The target is the sulfurtransferase complex subunit TusB, from Endozoicomonadaceae.

Target sequence: MAILHLINKPGEPINLCQRTLTSGDGILLLEDGIYLLNSNTSLLSTLTENHSIYFLDNDHRARGTLVHVKNIIAVDYAQFVDLTICYDHVISWF

Starting binder sequence: SEEEEEERRRLEEKKRYFFRFFIEFLEHFRPFGKEVYRIVRRALEAESPEEIRRPARELAEEAEEIMEGMDEEGRERFIRALKRLMRAMEQ

In silico complex, binder last:
Amino acid sequence: MAILHLINKPGEPINLCQRTLTSGDGILLLEDGIYLLNSNTSLLSTLTENHSIYFLDNDHRARGTLVHVKNIIAVDYAQFVDLTICYDHVISWF
Amino acid sequence: SEEEEEERRRLEEKKRYFFRFFIEFLEHFRPFGKEVYRIVRRALEAESPEEIRRPARELAEEAEEIMEGMDEEGRERFIRALKRLMRAMEQ
């Protein structure tokens, strides 16, 4: 069972989410969660070793964040819909 | 032009609204397979307000089947959200 985890803000949600991650899970950053690309670079770099990490491109562009973490994947809204087909469940950490 | 820029901004707001609606009810959409996902994808790929209205109407046509899997509270929440979505798409 693979889960896609949605993170929409900085702070504790990513830390709580991290405790539940299992093999095959993915993480998608959206809205203010985009700021994790700058504030949590080390954590995200470590997580990419075993999990796919995505971000909504329009939220990234709207905030002007920098992407320093390698292997993180940009998606648009339609690609997000396709992405949810690849996972058995989606959990929102809103 | 300013009118074209405003129209694009309104379309992006409609897509954000549709996107949030999709996330909120995603687990209820899964049993209906690719048909609902195709409808939502077309809405999110829209390049004009006209293109987003048809997928929104098609989603509303699936509403009764989607709601069969919900309890009464879930159905009330879905109906309210769907009415708001339809209103937002028509403006």

All structures and changes in binding described here are computed predictions, not measurements.

Q: The first trial changes the binder's arginine 20 to isoleucine and leucine 44 to alanine. Arg20, in helix 1, forms a salt bridge with the target's Glu31 and rests on its Phe94; Leu44, in helix 2, lies against its Tyr77. What happens?

A: The pair is predicted to be harmless but no help, so the starting design remains the running best. Ile20 only grazes Glu31, while Ala44 touches target Tyr77 and Ala78. Nonpolar contacts shift elsewhere, and gains may offset losses.

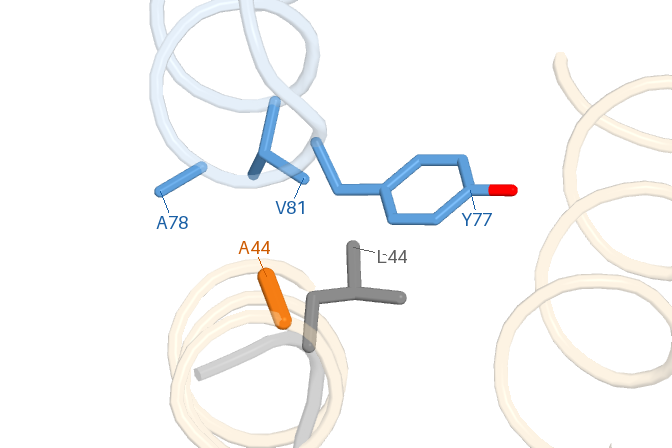
Leucine 44 to alanine near target Tyr77, Ala78 and Val81, with the old side chain gray, the new one orange and target residues blue. The close-ups each come from a single predicted structure, whose polar contacts are dashed; the text counts only contacts that most of the models share.

Q: Binder Arg16 forms salt bridges with target Glu31 and Asp59 and hydrogen-bonds to Tyr77. Binder Phe19 lies on Leu30, Leu56, Tyr77 and Phe80; Glu27 hydrogen-bonds to Val90's backbone; Glu45 touches Ala78. What follows from arginine 16 to phenylalanine, phenylalanine 19 to tryptophan, glutamate 27 to tryptophan and glutamate 45 to aspartate?

A: This is expected to be a much weaker binder. Phe16 and Asp45 hardly reach the target, Trp19 misses Phe80, and Trp27 touches Val90 without the hydrogen bond. Added bulk apparently cannot replace the lost polar bonds.

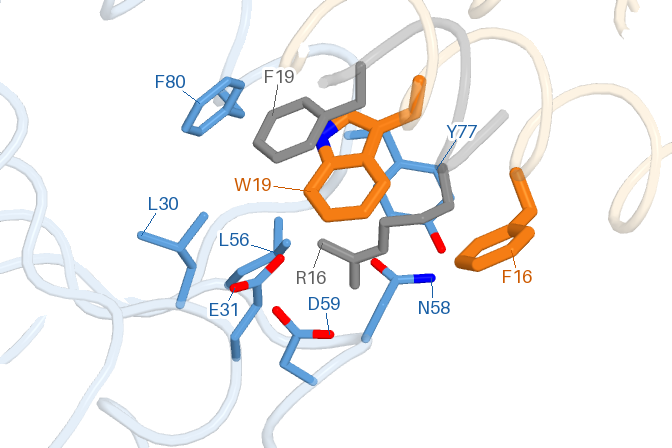
Phenylalanine 19 to tryptophan and arginine 16 to phenylalanine, near target Glu31, Asp59, Tyr77 and Phe80.

Q: Binder Arg16 and Arg20 both pair with target Glu31, and Val40 brushes Val81. How do arginine 16 to lysine, arginine 20 to valine and valine 40 to proline fare?

A: They are predicted to be very harmful, and no reliable binding position emerges. Proline lacks the backbone hydrogen a helix needs, so it may disrupt helix 2, though it is not tested alone.

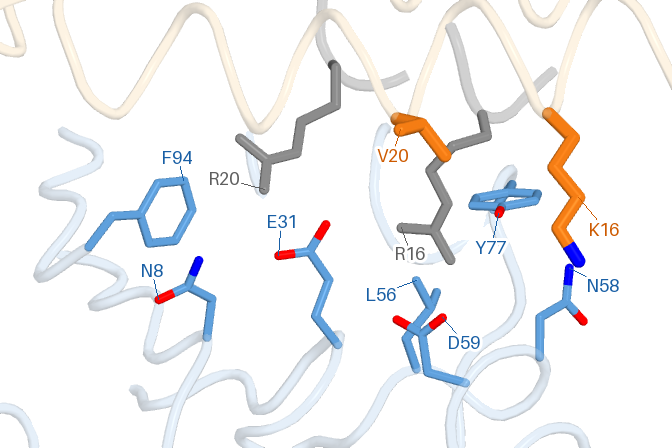
Arginine 16 to lysine and arginine 20 to valine, near target Glu31, Asp59 and Phe94.

Q: The binder's Arg16, Phe19 and Leu44 all meet target Tyr77, while Arg20 pairs with Glu31. What about arginine 16 to methionine, phenylalanine 19 to leucine, arginine 20 to leucine and leucine 44 to isoleucine?

A: A much weaker binder is expected. Met16 and Ile44 still touch Tyr77, but the salt bridges to Glu31 and Asp59 vanish, and Leu19 misses target Leu30 and Leu56. Both losses plausibly contribute.

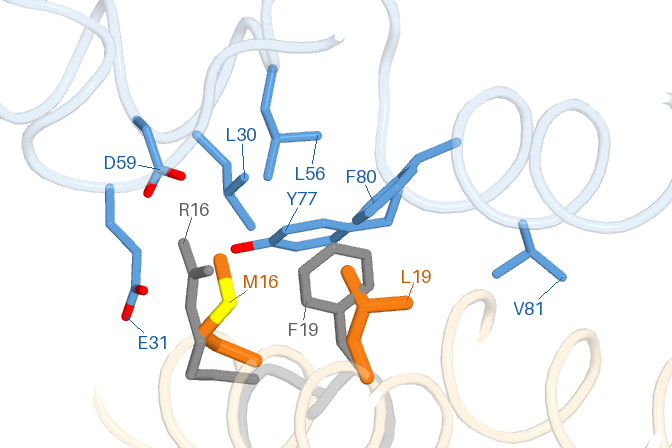
Arginine 16 to methionine and phenylalanine 19 to leucine, near target Glu31, Leu56, Asp59 and Tyr77.

Q: Binder Ile23 nestles against target Leu6 and Phe80, and Tyr37 covers Val81 and Ile85. What do isoleucine 23 to valine and tyrosine 37 to leucine do?

A: Together they are predicted to be harmful. Val23 trades Leu6 for Phe94, Leu37 keeps the tyrosine's partners, and binder Arg16 loses its bridge to Asp59. The smaller side chains may fit less snugly in this setting.

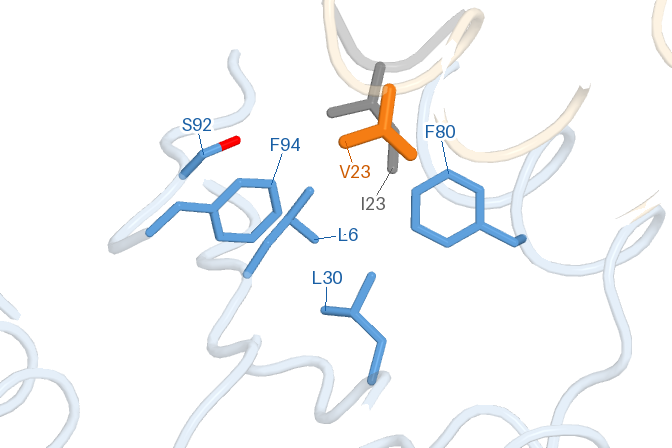
Isoleucine 23 to valine, near target Leu6, Phe80 and Phe94.

Q: Suppose isoleucine 23 to valine comes with tyrosine 17 to alanine, glutamate 24 to glutamine and glutamate 27 to aspartate. Binder Ile23 touches target Leu6 and Phe80, Glu27 bonds to Val90's backbone, and the others have no lasting partner. What results?

A: The variant is expected to be a weaker binder. Val23 again swaps Leu6 for Phe94. Asp27, a carbon shorter than glutamate, loses the backbone hydrogen bond, which may add to the cost.

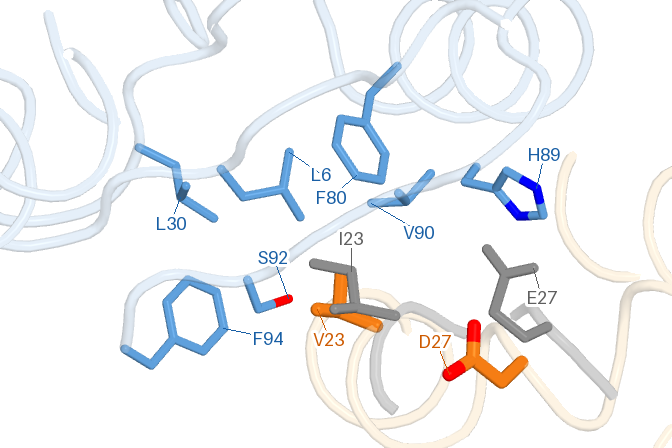
Isoleucine 23 to valine and glutamate 27 to aspartate, near target Leu6, Val90 and Phe94.

Q: Binder Phe22 sits on target Phe80 and Val81, and Arg30 hydrogen-bonds to the backbone of Thr84, Tyr87 and Asp88. Binder Arg41 pairs with Asp82, and Leu44 touches Tyr77. How does the design take phenylalanine 22 to tyrosine, arginine 30 to leucine, arginine 41 to lysine and leucine 44 to tyrosine?

A: The prediction is that they are very harmful. Tyr22 gains a hydrogen bond to Thr84, Lys41 keeps the salt bridge, and Tyr44 extends to Ala78 and Val81. Leucine at binder position 30, however, cannot donate arginine's hydrogen bonds, a likely source of damage.

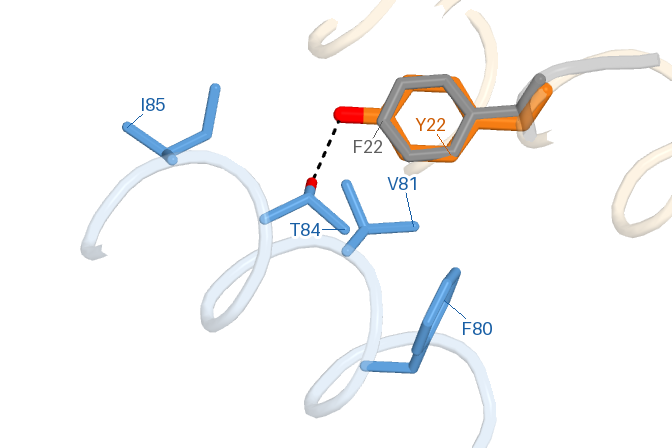
Phenylalanine 22 to tyrosine, near target Phe80, Val81 and Thr84.

Q: This trial combines phenylalanine 19 to histidine, isoleucine 23 to valine, tyrosine 37 to leucine and arginine 38 to leucine. Binder Phe19 and Ile23 flank target Phe80, Tyr37 covers Val81 and Ile85, and Arg38 has no regular contact. What is the effect?

A: The design is expected to be a stronger binder and becomes the running best, carrying all four substitutions forward. His19 keeps target Leu56, Tyr77 and Phe80; Val23 meets Leu30, Phe80 and Phe94; Leu37 and Leu38 gather on Ile85. Improved nonpolar packing may outweigh the lost salt bridges from binder Arg16 to Asp59 and Arg20 to Glu31. Val23 and Leu37 were unfavorable as a pair, so the difference lies with His19, Leu38 or both.

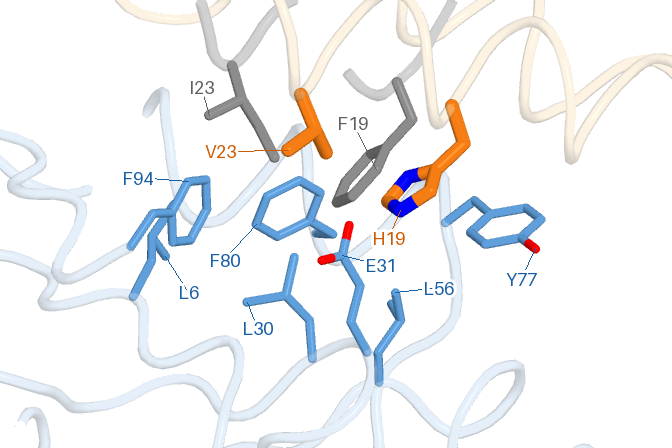
Phenylalanine 19 to histidine and isoleucine 23 to valine, near target Leu30, Leu56, Tyr77, Phe80 and Phe94.

Q: Binder Arg16 now skims target Tyr77, Leu26 touches Thr84 and Val90, and Arg30 holds the backbone of Thr84, Tyr87 and Asp88. What comes of arginine 16 to glutamate, leucine 26 to phenylalanine and arginine 30 to asparagine?

A: They are predicted to be harmful. Glu16 rests on Tyr77, and Phe26 exchanges Thr84 for Leu6. Asn30 touches Val90 but loses the backbone hydrogen bonds, probably because it is too short.

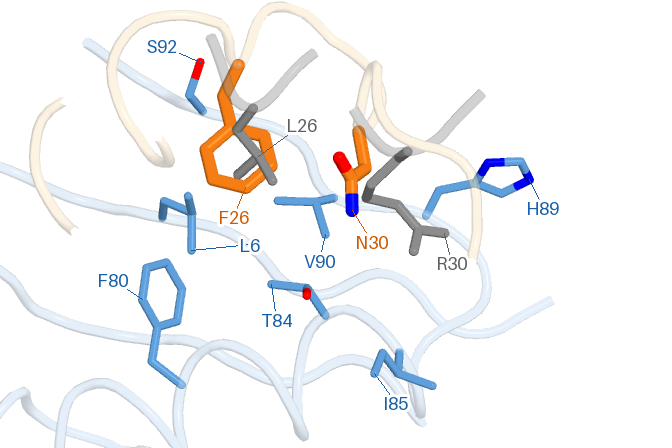
Arginine 30 to asparagine and leucine 26 to phenylalanine, near target Leu6, Thr84 and Val90.

Q: Neither binder Glu7, in helix 1, nor Ala63, in helix 3, stays in touch with the target. What do glutamate 7 to arginine and alanine 63 to arginine bring?

A: They are predicted to be helpful, and both join the running best. Neither arginine settles against the target, so contacts do not explain the gain. Altered overall charge is one possibility.

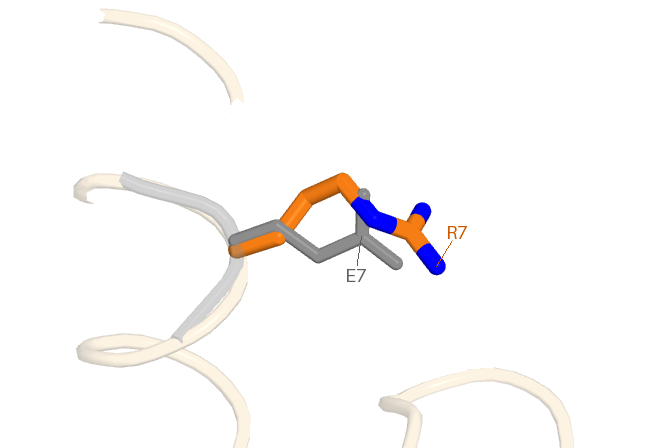
Glutamate 7 to arginine, with no target residue close enough to draw.

Q: Binder Ile52 and Glu68, in helix 3, also lack lasting target contacts. What about isoleucine 52 to alanine and glutamate 68 to arginine?

A: Here a much weaker binder is expected. The replacements make no steady contact either, leaving the cause unclear. Removing isoleucine's bulk might loosen the binder's own fold.

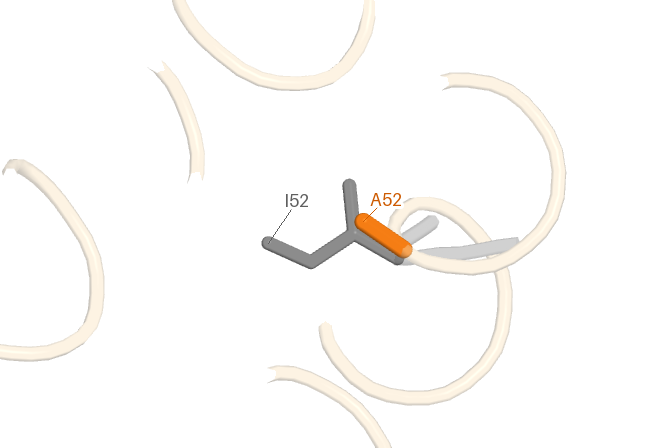
Isoleucine 52 to alanine, with no target residue close enough to draw.

Q: Binder Lys15 touches target Tyr77, Leu26 touches Thr84, Arg41 pairs with Asp82, and Glu45 grazes Ala78. How do lysine 15 to tyrosine, leucine 26 to arginine, arginine 41 to tyrosine and glutamate 45 to tyrosine turn out?

A: The set is predicted to be very harmful, with no dependable placement on the target. Putting a charge beside a largely nonpolar patch and removing Asp82's partner could both contribute.

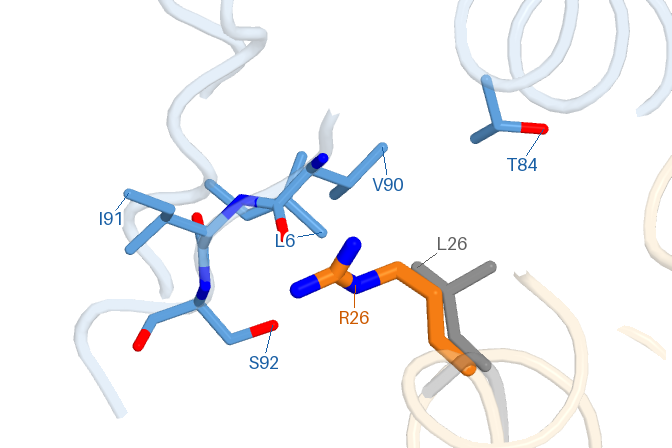
Leucine 26 to arginine, laid onto the earlier design's pose, near target Leu6, Thr84 and Val90.

Q: Binder His19 lies against target Leu56, Tyr77 and Phe80, while the binder's Arg77, in helix 4, has no steady partner. What follows from histidine 19 to asparagine and arginine 77 to alanine?

A: The result is expected to be a much weaker binder. Asn19 loses Leu56, and binder Arg16 leaves Tyr77. Asparagine may fill this site less well than histidine's ring, although the helix 4 substitution could also matter.

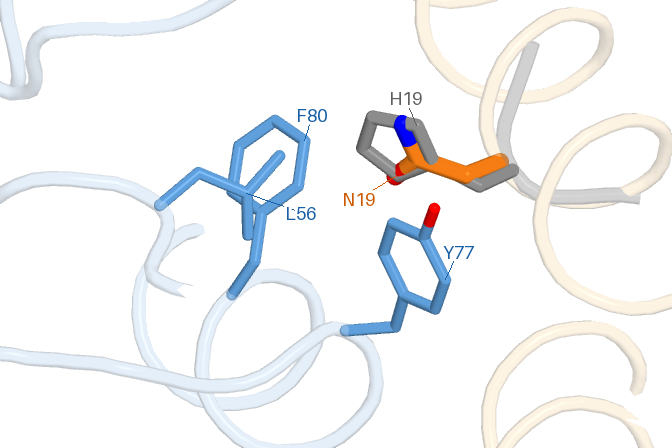
Histidine 19 to asparagine, near target Leu56, Tyr77 and Phe80.

Q: Binder Lys15 and Arg16 lean on target Tyr77; Leu37 touches Ile85, and Leu38 skims it. What happens with lysine 15 to phenylalanine, arginine 16 to threonine, leucine 37 to alanine and leucine 38 to phenylalanine?

A: These are predicted to be very harmful, and the binding arrangement becomes uncertain. Shortening positions 16 and 37 may remove support at both ends of the interface.

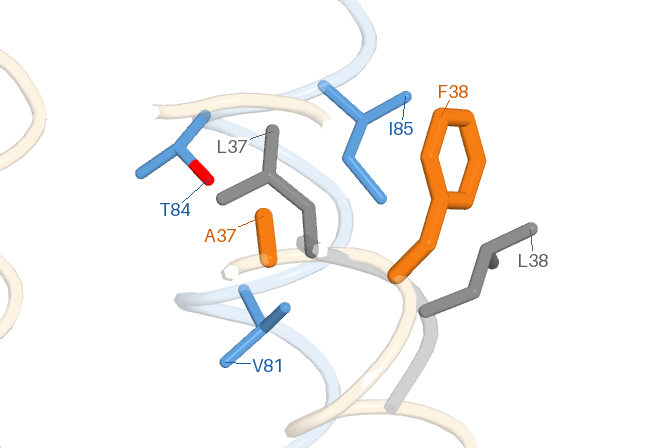
Leucine 37 to alanine and leucine 38 to phenylalanine, near target Val81, Thr84 and Ile85.

Q: Binder Lys34 touches target Ile85, whereas Phe32 and Ile79 have no regular target contact. How do phenylalanine 32 to alanine, lysine 34 to arginine and isoleucine 79 to leucine fare?

A: A stronger binder is expected, and all three enter the running best. Arg34 only brushes Ile85 and the others stay clear, so contacts offer no explanation. The benefit may lie within the binder's fold.

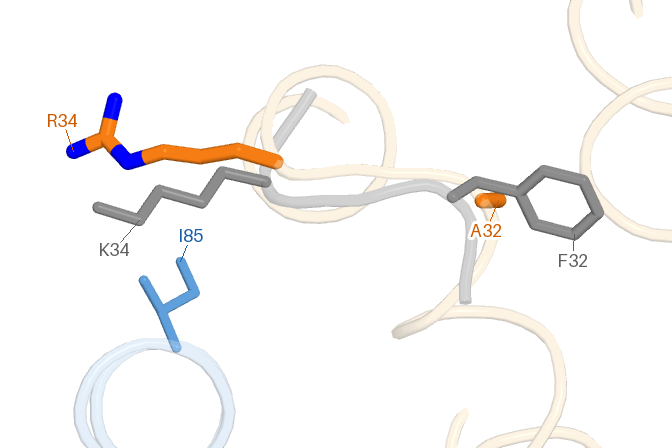
Lysine 34 to arginine and phenylalanine 32 to alanine, with target Ile85.

Q: Binder Phe22 covers target Phe80, Val81 and Thr84, and Leu44 touches Tyr77 and Ala78; Arg34 and Glu45 graze Ile85 and Ala78, respectively. What of phenylalanine 22 to serine, arginine 34 to glycine, leucine 44 to glutamate and glutamate 45 to serine?

A: The combination is predicted to be very harmful, and no convincing complex forms. Ser22 and Glu44 replace oily side chains with polar ones, probably a poor match for this surface.

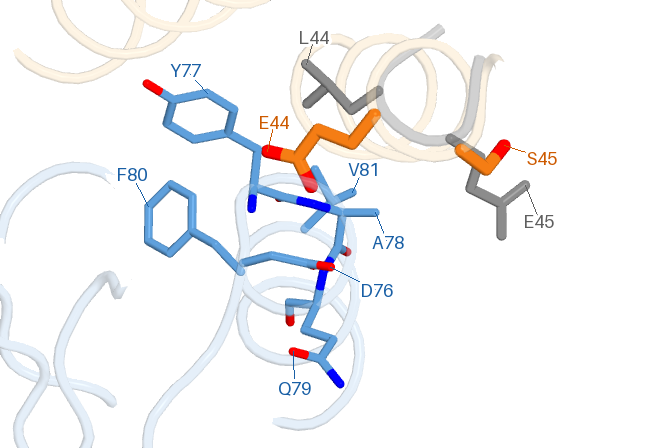
Leucine 44 to glutamate and glutamate 45 to serine, laid onto the earlier design's pose, near target Tyr77, Ala78 and Val81.

Q: Binder His19 meets target Leu56, Tyr77 and Phe80, and Leu44 meets Tyr77 and Ala78. What do histidine 19 to methionine and leucine 44 to tyrosine do?

A: This variant is expected to be a much weaker binder. Met19 adds target Leu30 and Tyr44 adds Val81, though binder Arg16 loses Tyr77. Broader contact need not mean better fit: the tyrosine may crowd the site, or methionine may be too flexible.

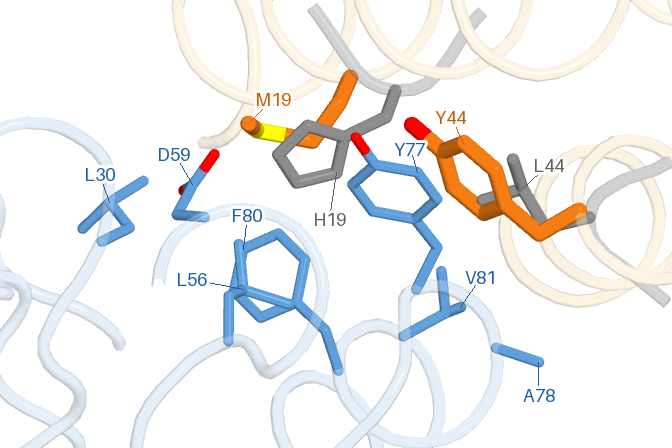
Histidine 19 to methionine and leucine 44 to tyrosine, near target Leu30, Leu56, Tyr77 and Val81.

Q: Binder Arg41 lies on target Val81 and forms a salt bridge with Asp82, while Leu44 rests on Tyr77 and Ala78. What about arginine 41 to leucine and leucine 44 to isoleucine?

A: Both together are predicted to be very harmful, leaving no trustworthy binding position. Leucine cannot pair with Asp82, and isoleucine's branching near the backbone may suit the helix poorly.

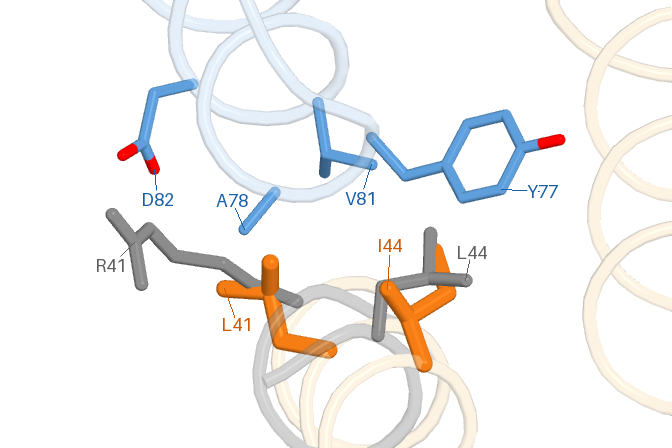
Arginine 41 to leucine and leucine 44 to isoleucine, near target Tyr77, Ala78, Val81 and Asp82.

The best design overall is the one completed by Ala32, Arg34 and Leu79. It has a confidently modelled interface and is expected to be a much stronger binder than the starting design.

Final sequence: SEEEEERRRRLEEKKRYFHRFFVEFLEHFRPAGREVLLIVRRALEAESPEEIRRPARELAEEREEIMEGMDEEGRERFLRALKRLMRAMEQ

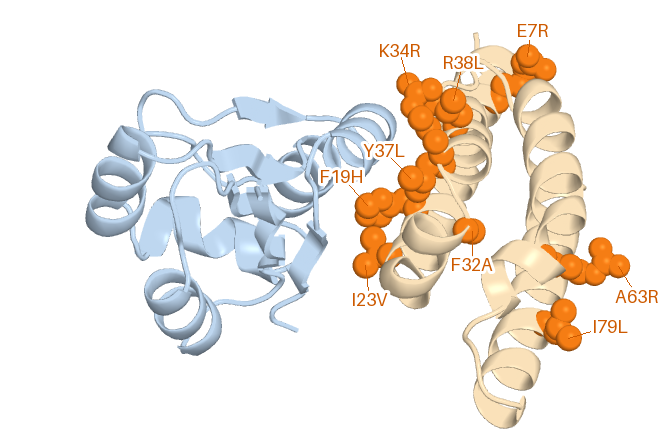
The whole final complex, with the target pale blue, the binder pale orange and side chains that differ from the start as orange spheres.

The predictions favor a binder that covers the target's helical surface from Tyr77 to Ile85 with well-fitted, mostly nonpolar side chains. In helix 1, they favor a compact ring such as His19 against target Leu56, Tyr77 and Phe80, with Phe22, Val23 and Leu26 extending the packing and the long Lys15 and Arg16 flanking Tyr77. In helix 2, they favor Leu37 on target Ile85 and a modest nonpolar residue at 44. The favored polar anchors are binder Arg30, reaching the backbone of target Thr84, Tyr87 and Asp88, and a positive charge at 41 opposite Asp82. The starting salt bridges to target Glu31 and Asp59 appear dispensable.

Because substitutions come in groups, individual preferences remain inferences. Still, the predictions argue against removing those anchors, putting charged or small polar residues at binder positions 22, 26 or 44, enlarging 44 to tyrosine, placing proline within a helix, or assuming that residues outside the interface can change freely.